The target is an IDEAL domain-containing protein, or possibly one domain of it: MARQKHDAATLEECLDFLAGKIVGNREKYQCLLPIYNRLEDELKAIQSDEQRFADIYRRSLRSKTAGAQGRAA

The starting binder is a nanobody, numbered sequentially along its chain: QVKLEESGGGLVQAGGSLRLSCAASGRTSSIIIAGWFRQTPGKERELVAAILIRNGEAHYADSVKGRFTISRDNAKSTVYLQMNSLKPEDTAVYYCAAFLPSPVDWYWGPGTQVTVSS

The predicted pose of the binder on its target:
């Protein structure tokens, strides 16, 4: 069994499924809550990083465009 | 596809110990959570222990805390349940289970009987 990180889409699918089980029978699945929370934290970290890089990329394009306009002669 | 095969079940006296093994094959690199469920006739399967494969974080039902230990050996694609201080109420069929995506579901072994006599 591998120790791999999972992408956001996989984590969302897994969390949705587990949430359904926990809500449907909390007593039966209660000991999964800490694992659910761990997977949710991983998803949030990925989404935050993706948002940060998207913002950095958008700023890089504005800087490139602004520099090109300023040098137009 | 993942295939799970339990071993180590049997008859043991109360107070005794037993170690279950679950050998996984197929899509073992995709297993996210492994666990052990147990079932007595006429009741639903009960989750007794679960382990997050990536980091080894383990959690237990209250009825087995301090007595059962779940562990994994990722290199051997094997999950274990060490059962100590066994009680007659631990008598059940024990199922290894693996939680995988694509499609997301629990996948089950055929089960192994554990019988705890007084």
């Amino acid at each position: 069994m591998a120790r791999q990180k999972h992408d956001a889409a996989t984590l969302e699918e897994c969390l949705d499924f587990l949430a359904g089980k926990i809500v449907g029978n909390r007593e039966k699945y209660q000991c999964l809550l800490p694992i659910y929370n761990r997977l949710e934290d991983e998803l949030k970290a990925i989404q935050s990083d993706e948002q940060r890089f998207a913002d950095i990329y958008r700023r890089s394009l504005r800087s490139k465009t602004a520099g090109a306009q300023g040098r137009a002669a | 596809q993942v295939k799970l095969e339990e071993s180590g079940g049997g008859l043991v006296q109360a107070g005794g110990s037993l170690r279950l093994s679950c050998a996984a094959s197929g899509r073992t690199s995709s297993i996210i959570i492994a666990g052990w469920f147990r079932q007595t006739p006429g009741k639903e399967r009960e989750l007794v222990a679960a382990i997050l494969i990536r980091n080894g974080e383990a959690h237990y039902a209250d009825s087995v805390k301090g007595r059962f230990t779940i562990s994994r050996d990722n290199a051997k694609s094997t999950v274990y349940l060490q059962m100590n201080s066994l009680k007659p109420e631990d008598t059940a069929v024990y199922y290894c289970a693996a939680f995988l995506p694509s499609p997301v579901d629990w996948y089950w072994g055929p089960g192994t009987q554990v019988t705890v006599s007084s």

Nothing here was measured: every structure and outcome is a computational prediction.

## Trial 1: positions 31, 99 and 105

Predicted affinity after I31F/F99Y/D105N was greatly reduced, and the model could not settle on a bound arrangement. In the binder's CDR1, I31 had rested against the target's M1. In CDR3, F99 had touched the target's C14, F17 and L18, while D105 lay against F17. Tyrosine's hydroxyl may be unwelcome on that hydrophobic patch, though the mutations were not tested separately. The starting sequence remained the working design.

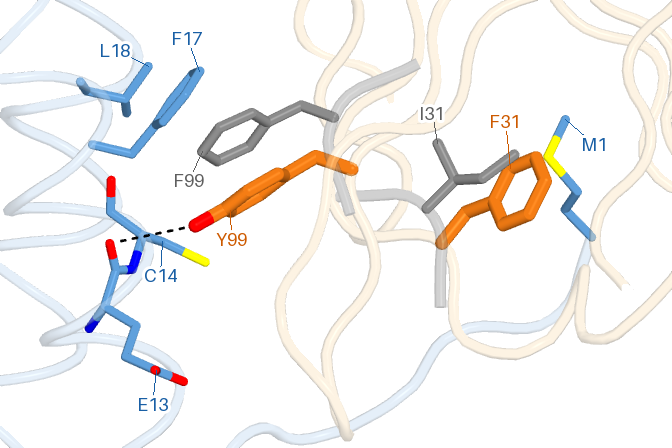
F99Y and I31F near the target's M1, C14, F17 and L18, with old side chains gray, new ones orange and target residues blue. These views use one predicted model apiece and draw its polar contacts as dashes; the text follows the consensus of the predictions, so the two can differ.

## Trial 2: positions 32, 52 and 104

With I32V/L52N/V104W, modelled binding fell sharply, leaving no reliable complex. The binder's I32 had met the target's H6 and L39, L52 in CDR2 had met I35 and R38, and V104 had sat against E13, C14 and F17. Valine shortens the reach of position 32, while tryptophan might crowd the target helix opposite position 104.

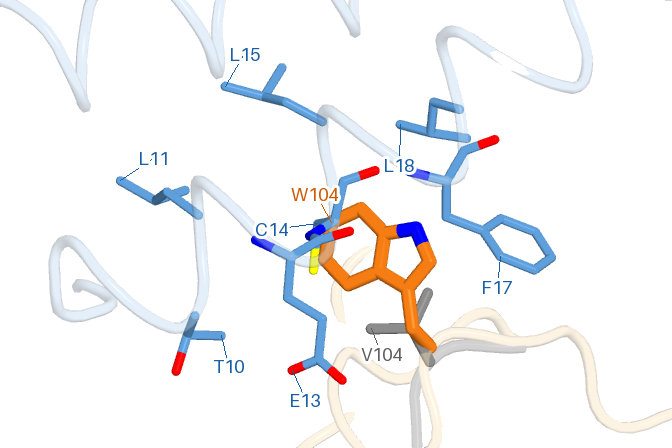
V104W laid onto the earlier pose, beside the target's E13, C14 and F17.

## Trial 3: positions 32, 52 and 102

I32R/L52V/S102G made predicted binding much weaker, with no dependable placement of the binder. Arginine brought a charge to the position facing the target's H6 and L39, and valine offered less surface to its I35 and R38. Either could have been costly. The binder's S102 had only grazed the target's E13, although glycine might have loosened CDR3.

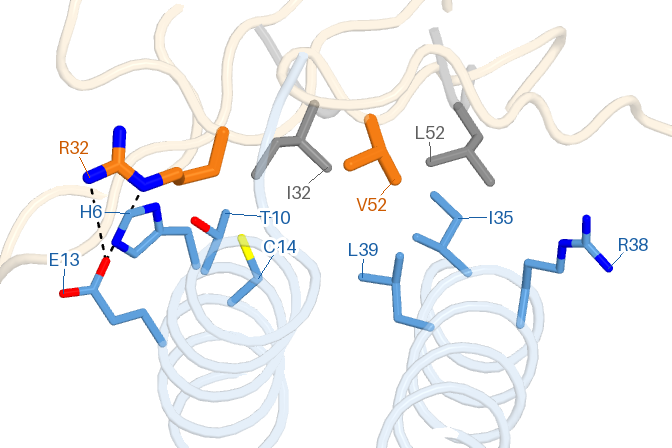
I32R and L52V with the target's H6, I35, R38 and L39.

## Trial 4: positions 52, 55 and 105

L52F/N55L/D105P versus the working design was a large predicted advantage to the working design. The variant's position on the target was unresolved. Phenylalanine may have been too bulky beside the target's I35 and R38, a residue the binder's N55 had only brushed. Proline restricts the backbone and could have bent CDR3 away from the target's F17.

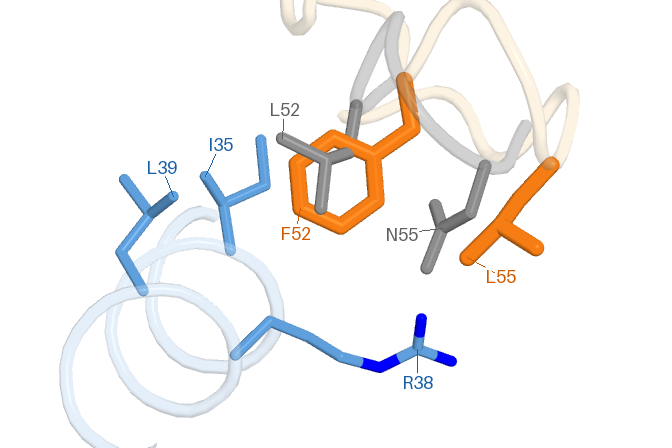
L52F and N55L near the target's I35, R38 and L39.

## Trial 5: positions 29, 57 and 101

S29N/E57R/P101E, compared with the working design, produced far looser predicted binding and no trustworthy complex. The binder's E57 had formed a salt bridge with the target's R38, so arginine there would probably swap attraction for repulsion. P101E removed a rigid ring that had leaned on the target's T10. The binder's S29 had only skimmed the target's A2 and Q4.

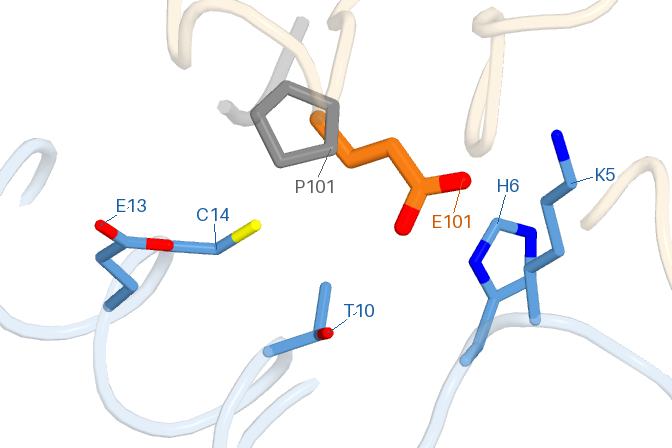
P101E beside the target's H6, T10 and E13.

## Trial 6: positions 29 and 33

Basically, S29D/I33Q pushed predicted binding steeply downward, and the model could not place the binder with confidence. The binder's I33 had made a hydrophobic contact with the target's I35, which a polar glutamine would probably serve less well. Aspartate also added a charge near the target's N-terminal loop, with an effect that cannot be separated out.

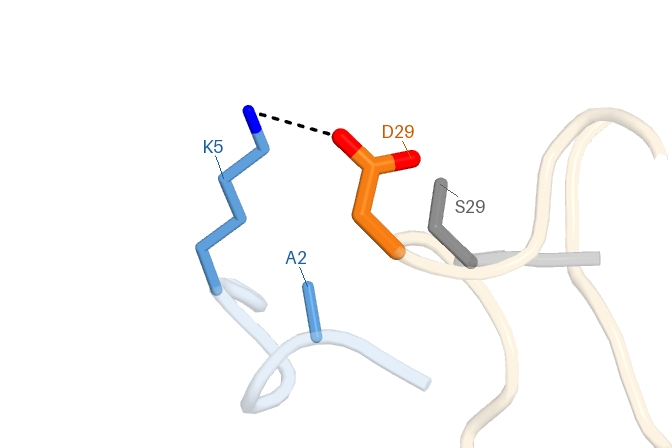
S29D near the target's A2 and K5.

## Trial 7: positions 57 and 106

Computed affinity after E57L/W106Y was much reduced, without a credible bound structure. Leucine cannot maintain the salt bridge from the binder's E57 to the target's R38. In CDR3, W106 had lain against the target's F17, and tyrosine offers a smaller aromatic face. Each mutation thus plausibly weakened a different part of the interface.

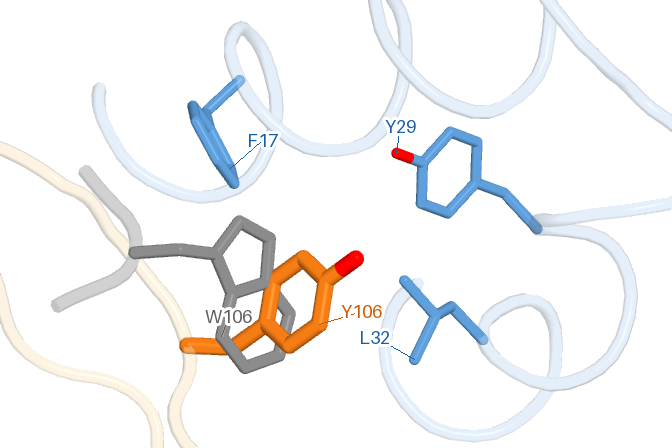
W106Y with the target's F17, Y29 and L32.

## Trial 8: positions 32, 53 and 104

Following I32Q/I53W/V104L, predicted binding dropped heavily and no clear binding mode emerged. Glutamine put a polar group opposite the target's H6 and L39. Tryptophan added bulk where the binder's I53 had touched the target's M1, and leucine lengthened the side chain facing its E13, C14 and F17. Polarity, crowding or both could be responsible.

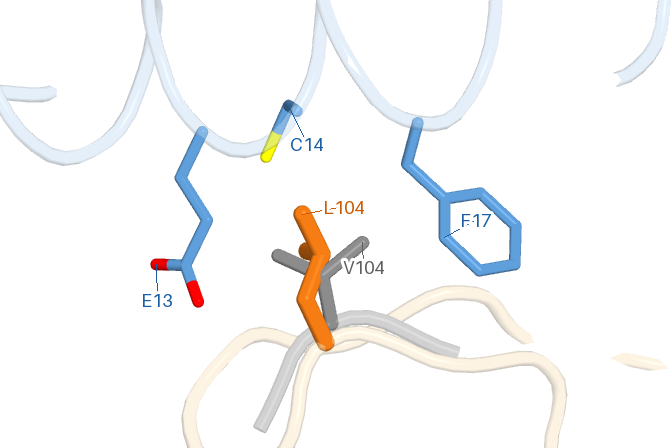
V104L overlaid on the earlier pose, next to the target's E13, C14 and F17.

## Trial 9: positions 32 and 52

I32L/L52D made predicted binding stronger, and this variant became the working design. The binder's new L32 kept the contact with the target's H6 and reached C14 in place of L39. D52 still lay against the target's I35 and R38, but now also formed a salt bridge with R38. Aspartate is close to leucine in shape, which may let it fill the same space while pairing with the arginine.

CDR1 also gained hydrogen bonds. The binder's S29 bonded backbone to backbone with the target's Q4, and S30 bonded to Q4 and, through a backbone group, to H6. The binder's framework R72 lost contact with the target's M1. Since the mutations arrived together, neither can take sole credit.

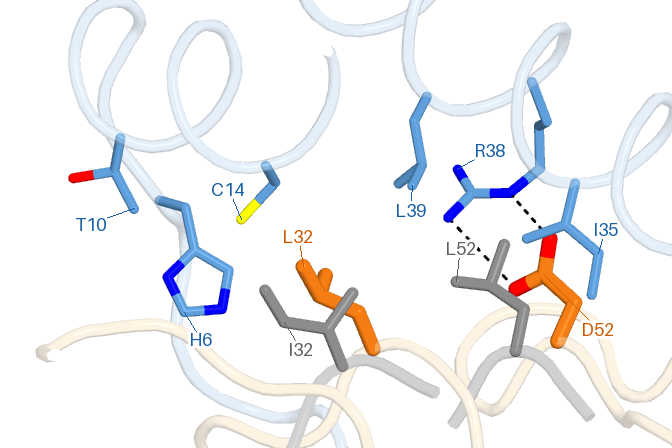
I32L and L52D among the target's H6, C14, I35, R38 and L39.

## Trial 10: positions 29 and 99

S29N/F99Y against the new working design gave the working design a wide predicted lead, and the variant had no convincing fit. Asparagine could in principle keep the backbone bond to the target's Q4, but might need more room than serine. Tyrosine again brought a hydroxyl to the target's C14, F17 and L18. Both mutations had appeared in earlier losses, so either could be at fault.

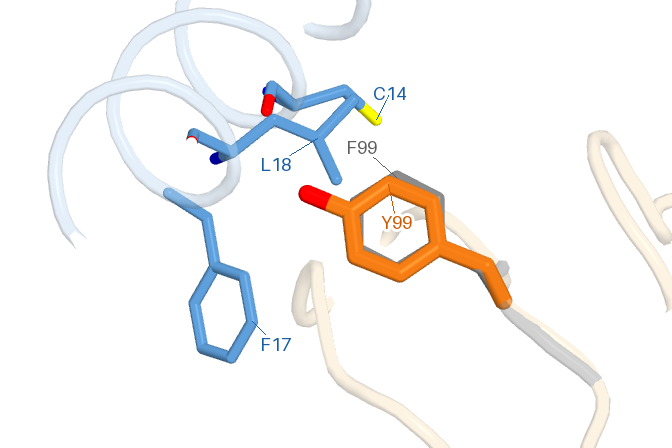
F99Y superimposed on the earlier pose, facing the target's C14, F17 and L18.

## Trial 11: positions 32, 53 and 106

L32I/I53G/W106F, relative to the working design, produced much looser modelled binding, with the complex left uncertain. Isoleucine undid the leucine that touched the target's H6 and C14. Glycine removed the side chain meeting its M1, and phenylalanine shrank the ring against its F17. A loss of hydrophobic contact is a reasonable guess.

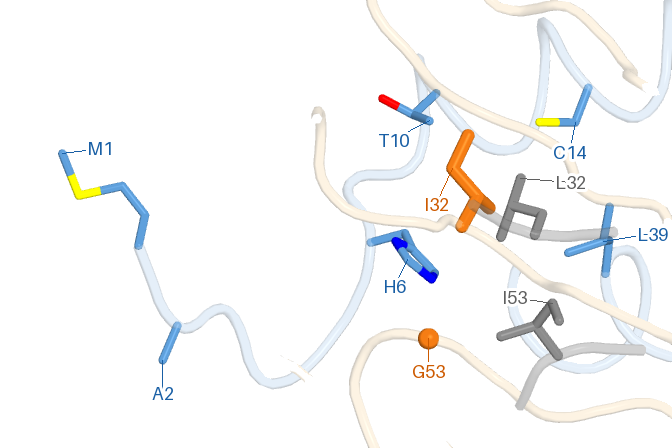
L32I and I53G with the target's M1, H6, C14 and L39.

## Trial 12: positions 32, 50 and 99

In short, L32F/A50I/F99E drove predicted binding far down, and the model found no secure placement. Glutamate put a charge against the target's hydrophobic C14, F17 and L18, where shedding its water would probably be expensive. The other mutations added bulk, at position 32 beside the target's H6 and C14, and at position 50, where alanine had lightly touched the target's L32 and I35.

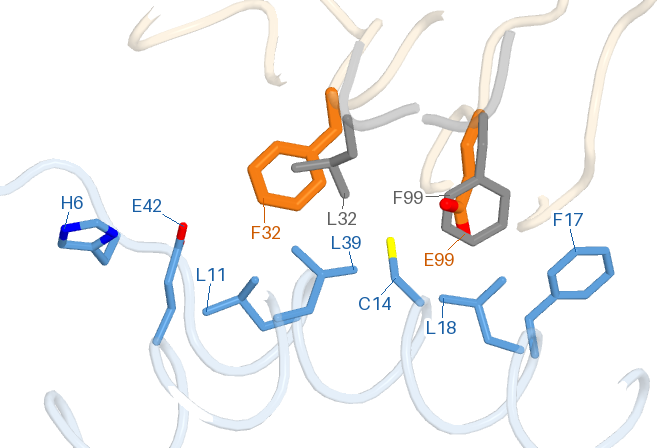
L32F and F99E near the target's H6, C14, F17 and L18.

## Trial 13: positions 29 and 105

Predicted affinity after S29H/D105P was sharply reduced, and the binder's location became unreliable. Histidine placed a ring where the small S29 had made its backbone bond to the target's Q4. Proline again constrained CDR3 beside the target's F17. Either might have distorted a loop, but there were no dependable new contacts to show which.

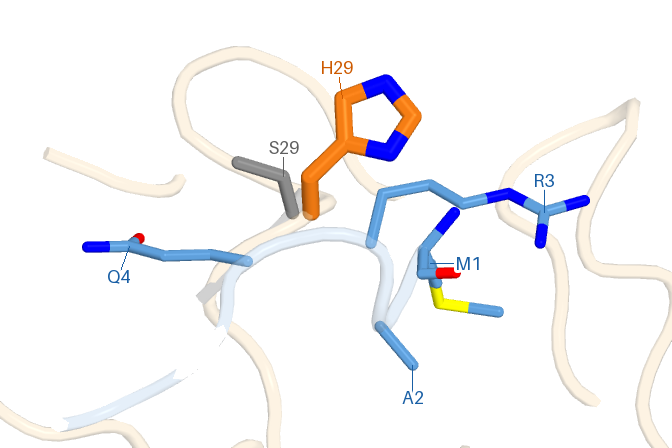
S29H laid onto the earlier pose, alongside the target's M1, A2, R3 and Q4.

## Trial 14: positions 30, 31 and 54

With S30E/I31F/R54L, modelled binding improved, and these mutations were carried into the working design. The binder's E30 gave up serine's hydrogen bond to the target's Q4, but kept the backbone bond to H6 and now also rested against that residue. F31 stayed on the target's M1. L54 touched the target's R38 as R54 had, presumably without the repulsion between neighboring arginines.

Elsewhere, the binder's S29 added a hydrogen bond to the target's Q4, L32 reached the target's L39, and I53 met its R3. No mutation was isolated, but I31F had also been in trial 1: being part of a losing combination does not rule a mutation out.

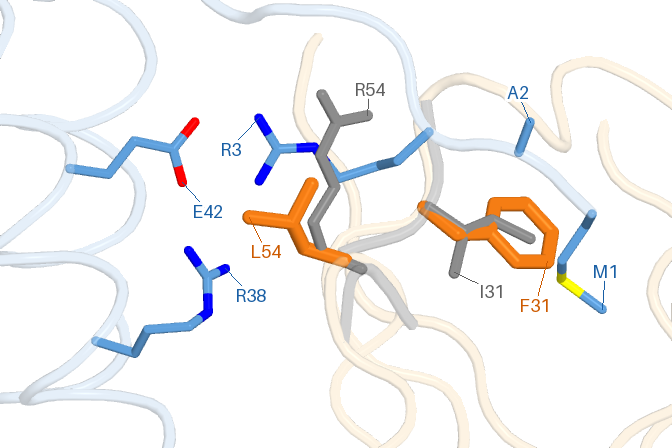
R54L and I31F with the target's M1, R3, R38 and E42.

## Trial 15: positions 33, 59 and 101

I33D/H59I/P101S made predicted binding far weaker, and the binder shifted on the target. D33 formed a salt bridge with the target's R38 but abandoned isoleucine's contacts with L18 and I35. I59 kept the target's P34 and lost I35. S101 only grazed the target's T10, whereas proline had pressed against both H6 and T10.

In the shifted complex, the binder's S29 and E30 lost their hydrogen bonds to the target's Q4 and H6. Framework F37 picked up the target's C31 and L32, while the binder's E44 came near the like-charged target E27. The new salt bridge apparently could not make up for the disruption.

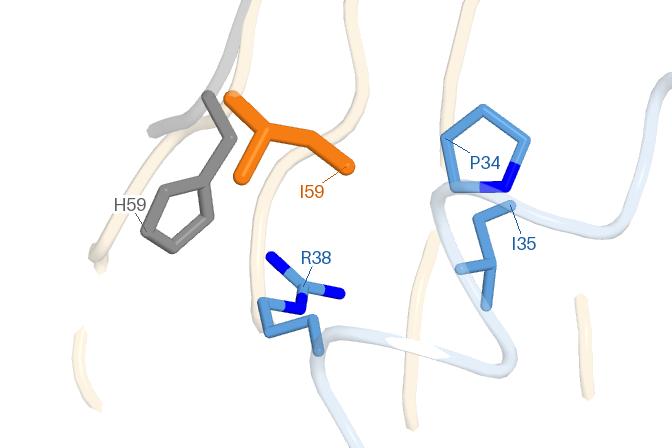
H59I beside the target's P34, I35 and R38, with the old binder laid onto the new pose.

## Trial 16: positions 52 and 99

D52K/F99W versus the working design came out heavily in favor of the working design in the prediction, with no well-defined complex for the variant. Lysine replaced the salt-bridging aspartate with a positive charge that would probably repel the target's R38. Tryptophan stayed aromatic but may have been too large for the space by the target's C14, F17 and L18.

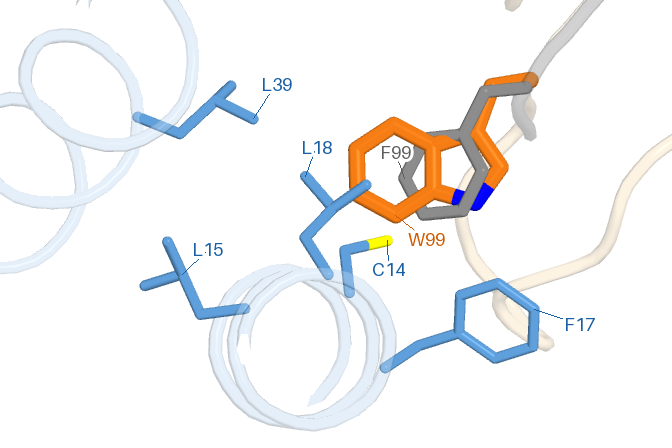
F99W overlaid on the earlier pose, near the target's C14, F17 and L18.

## Trial 17: positions 29 and 52

S29G/D52L, compared with the working design, produced much looser predicted binding. G29 lost serine's hydrogen bonds to the target's Q4 and was left just brushing it. The restored L52 still touched the target's R38, but without the salt bridge or the I35 contact. The binder's E30 also let go of the target's H6, and its L32 left the target's L39.

New contacts from the binder's E44 and L54 to the target's K28 and E42, respectively, did not compensate. This suggests that the CDR1 hydrogen bonds, the salt bridge or both were important.

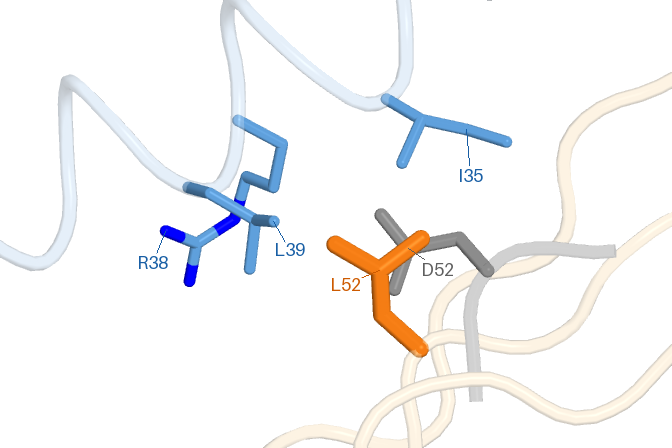
D52L next to the target's I35, R38 and L39.

## Trial 18: positions 30, 53 and 104

Basically, E30S/I53L/V104D pushed computed binding a long way down, and the model could no longer seat the binder reliably. Serine removed the glutamate side chain lying on the target's H6, and leucine reshaped the contact with its M1 and R3. Aspartate is a likely suspect, since it put a negative charge beside the target's E13 and its hydrophobic C14 and F17.

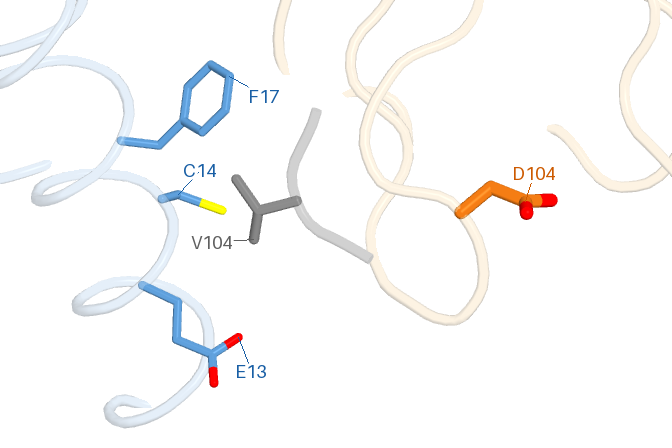
V104D superimposed on the earlier pose, facing the target's E13, C14 and F17.

## The resulting design

The best design came from trial 14 and carried S30E/I31F/I32L/L52D/R54L. It was predicted to bind far better than the starting nanobody, with a confidently modelled interface.

Its sequence was: QVKLEESGGGLVQAGGSLRLSCAASGRTSEFLIAGWFRQTPGKERELVAAIDILNGEAHYADSVKGRFTISRDNAKSTVYLQMNSLKPEDTAVYYCAAFLPSPVDWYWGPGTQVTVSS

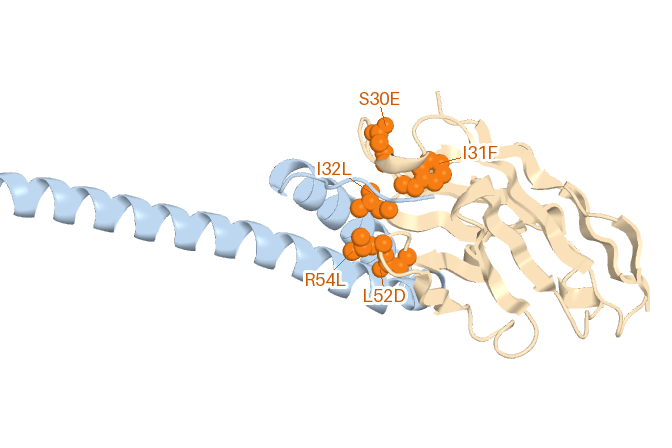
The final complex, with the target pale blue, the binder pale orange and the side chains that differ from the start as orange spheres.

## What this target wants

The predictions favor hydrophobic cover for the target's C14, F17 and L18, supplied by the binder's F99, V104 and W106, with D105 alongside F17 and P101 against H6 and T10. Every variant that altered these CDR3 residues fared much worse, even with conservative replacements, though each carried other mutations too.

At the target's N-terminal loop, they favor a small serine at binder position 29 bonding to Q4, E30 against H6, and hydrophobic F31 and I53 on M1, which framework N74 also holds. Position 32 did best as leucine, between the target's H6 and L39.

Around the target's R38, they favor aspartate at binder position 52 and an uncharged leucine at 54. Nearby, the binder's I33 covers the target's L18 and I35, H59 meets P34 and I35, and framework F37 and L47 cover the target's Y29, C31 and L32.

The predictions argue against positive charge facing the target's R38, polar or charged replacements on its hydrophobic surfaces, and changes that disturb the CDR1 hydrogen bonds or the shape of CDR3.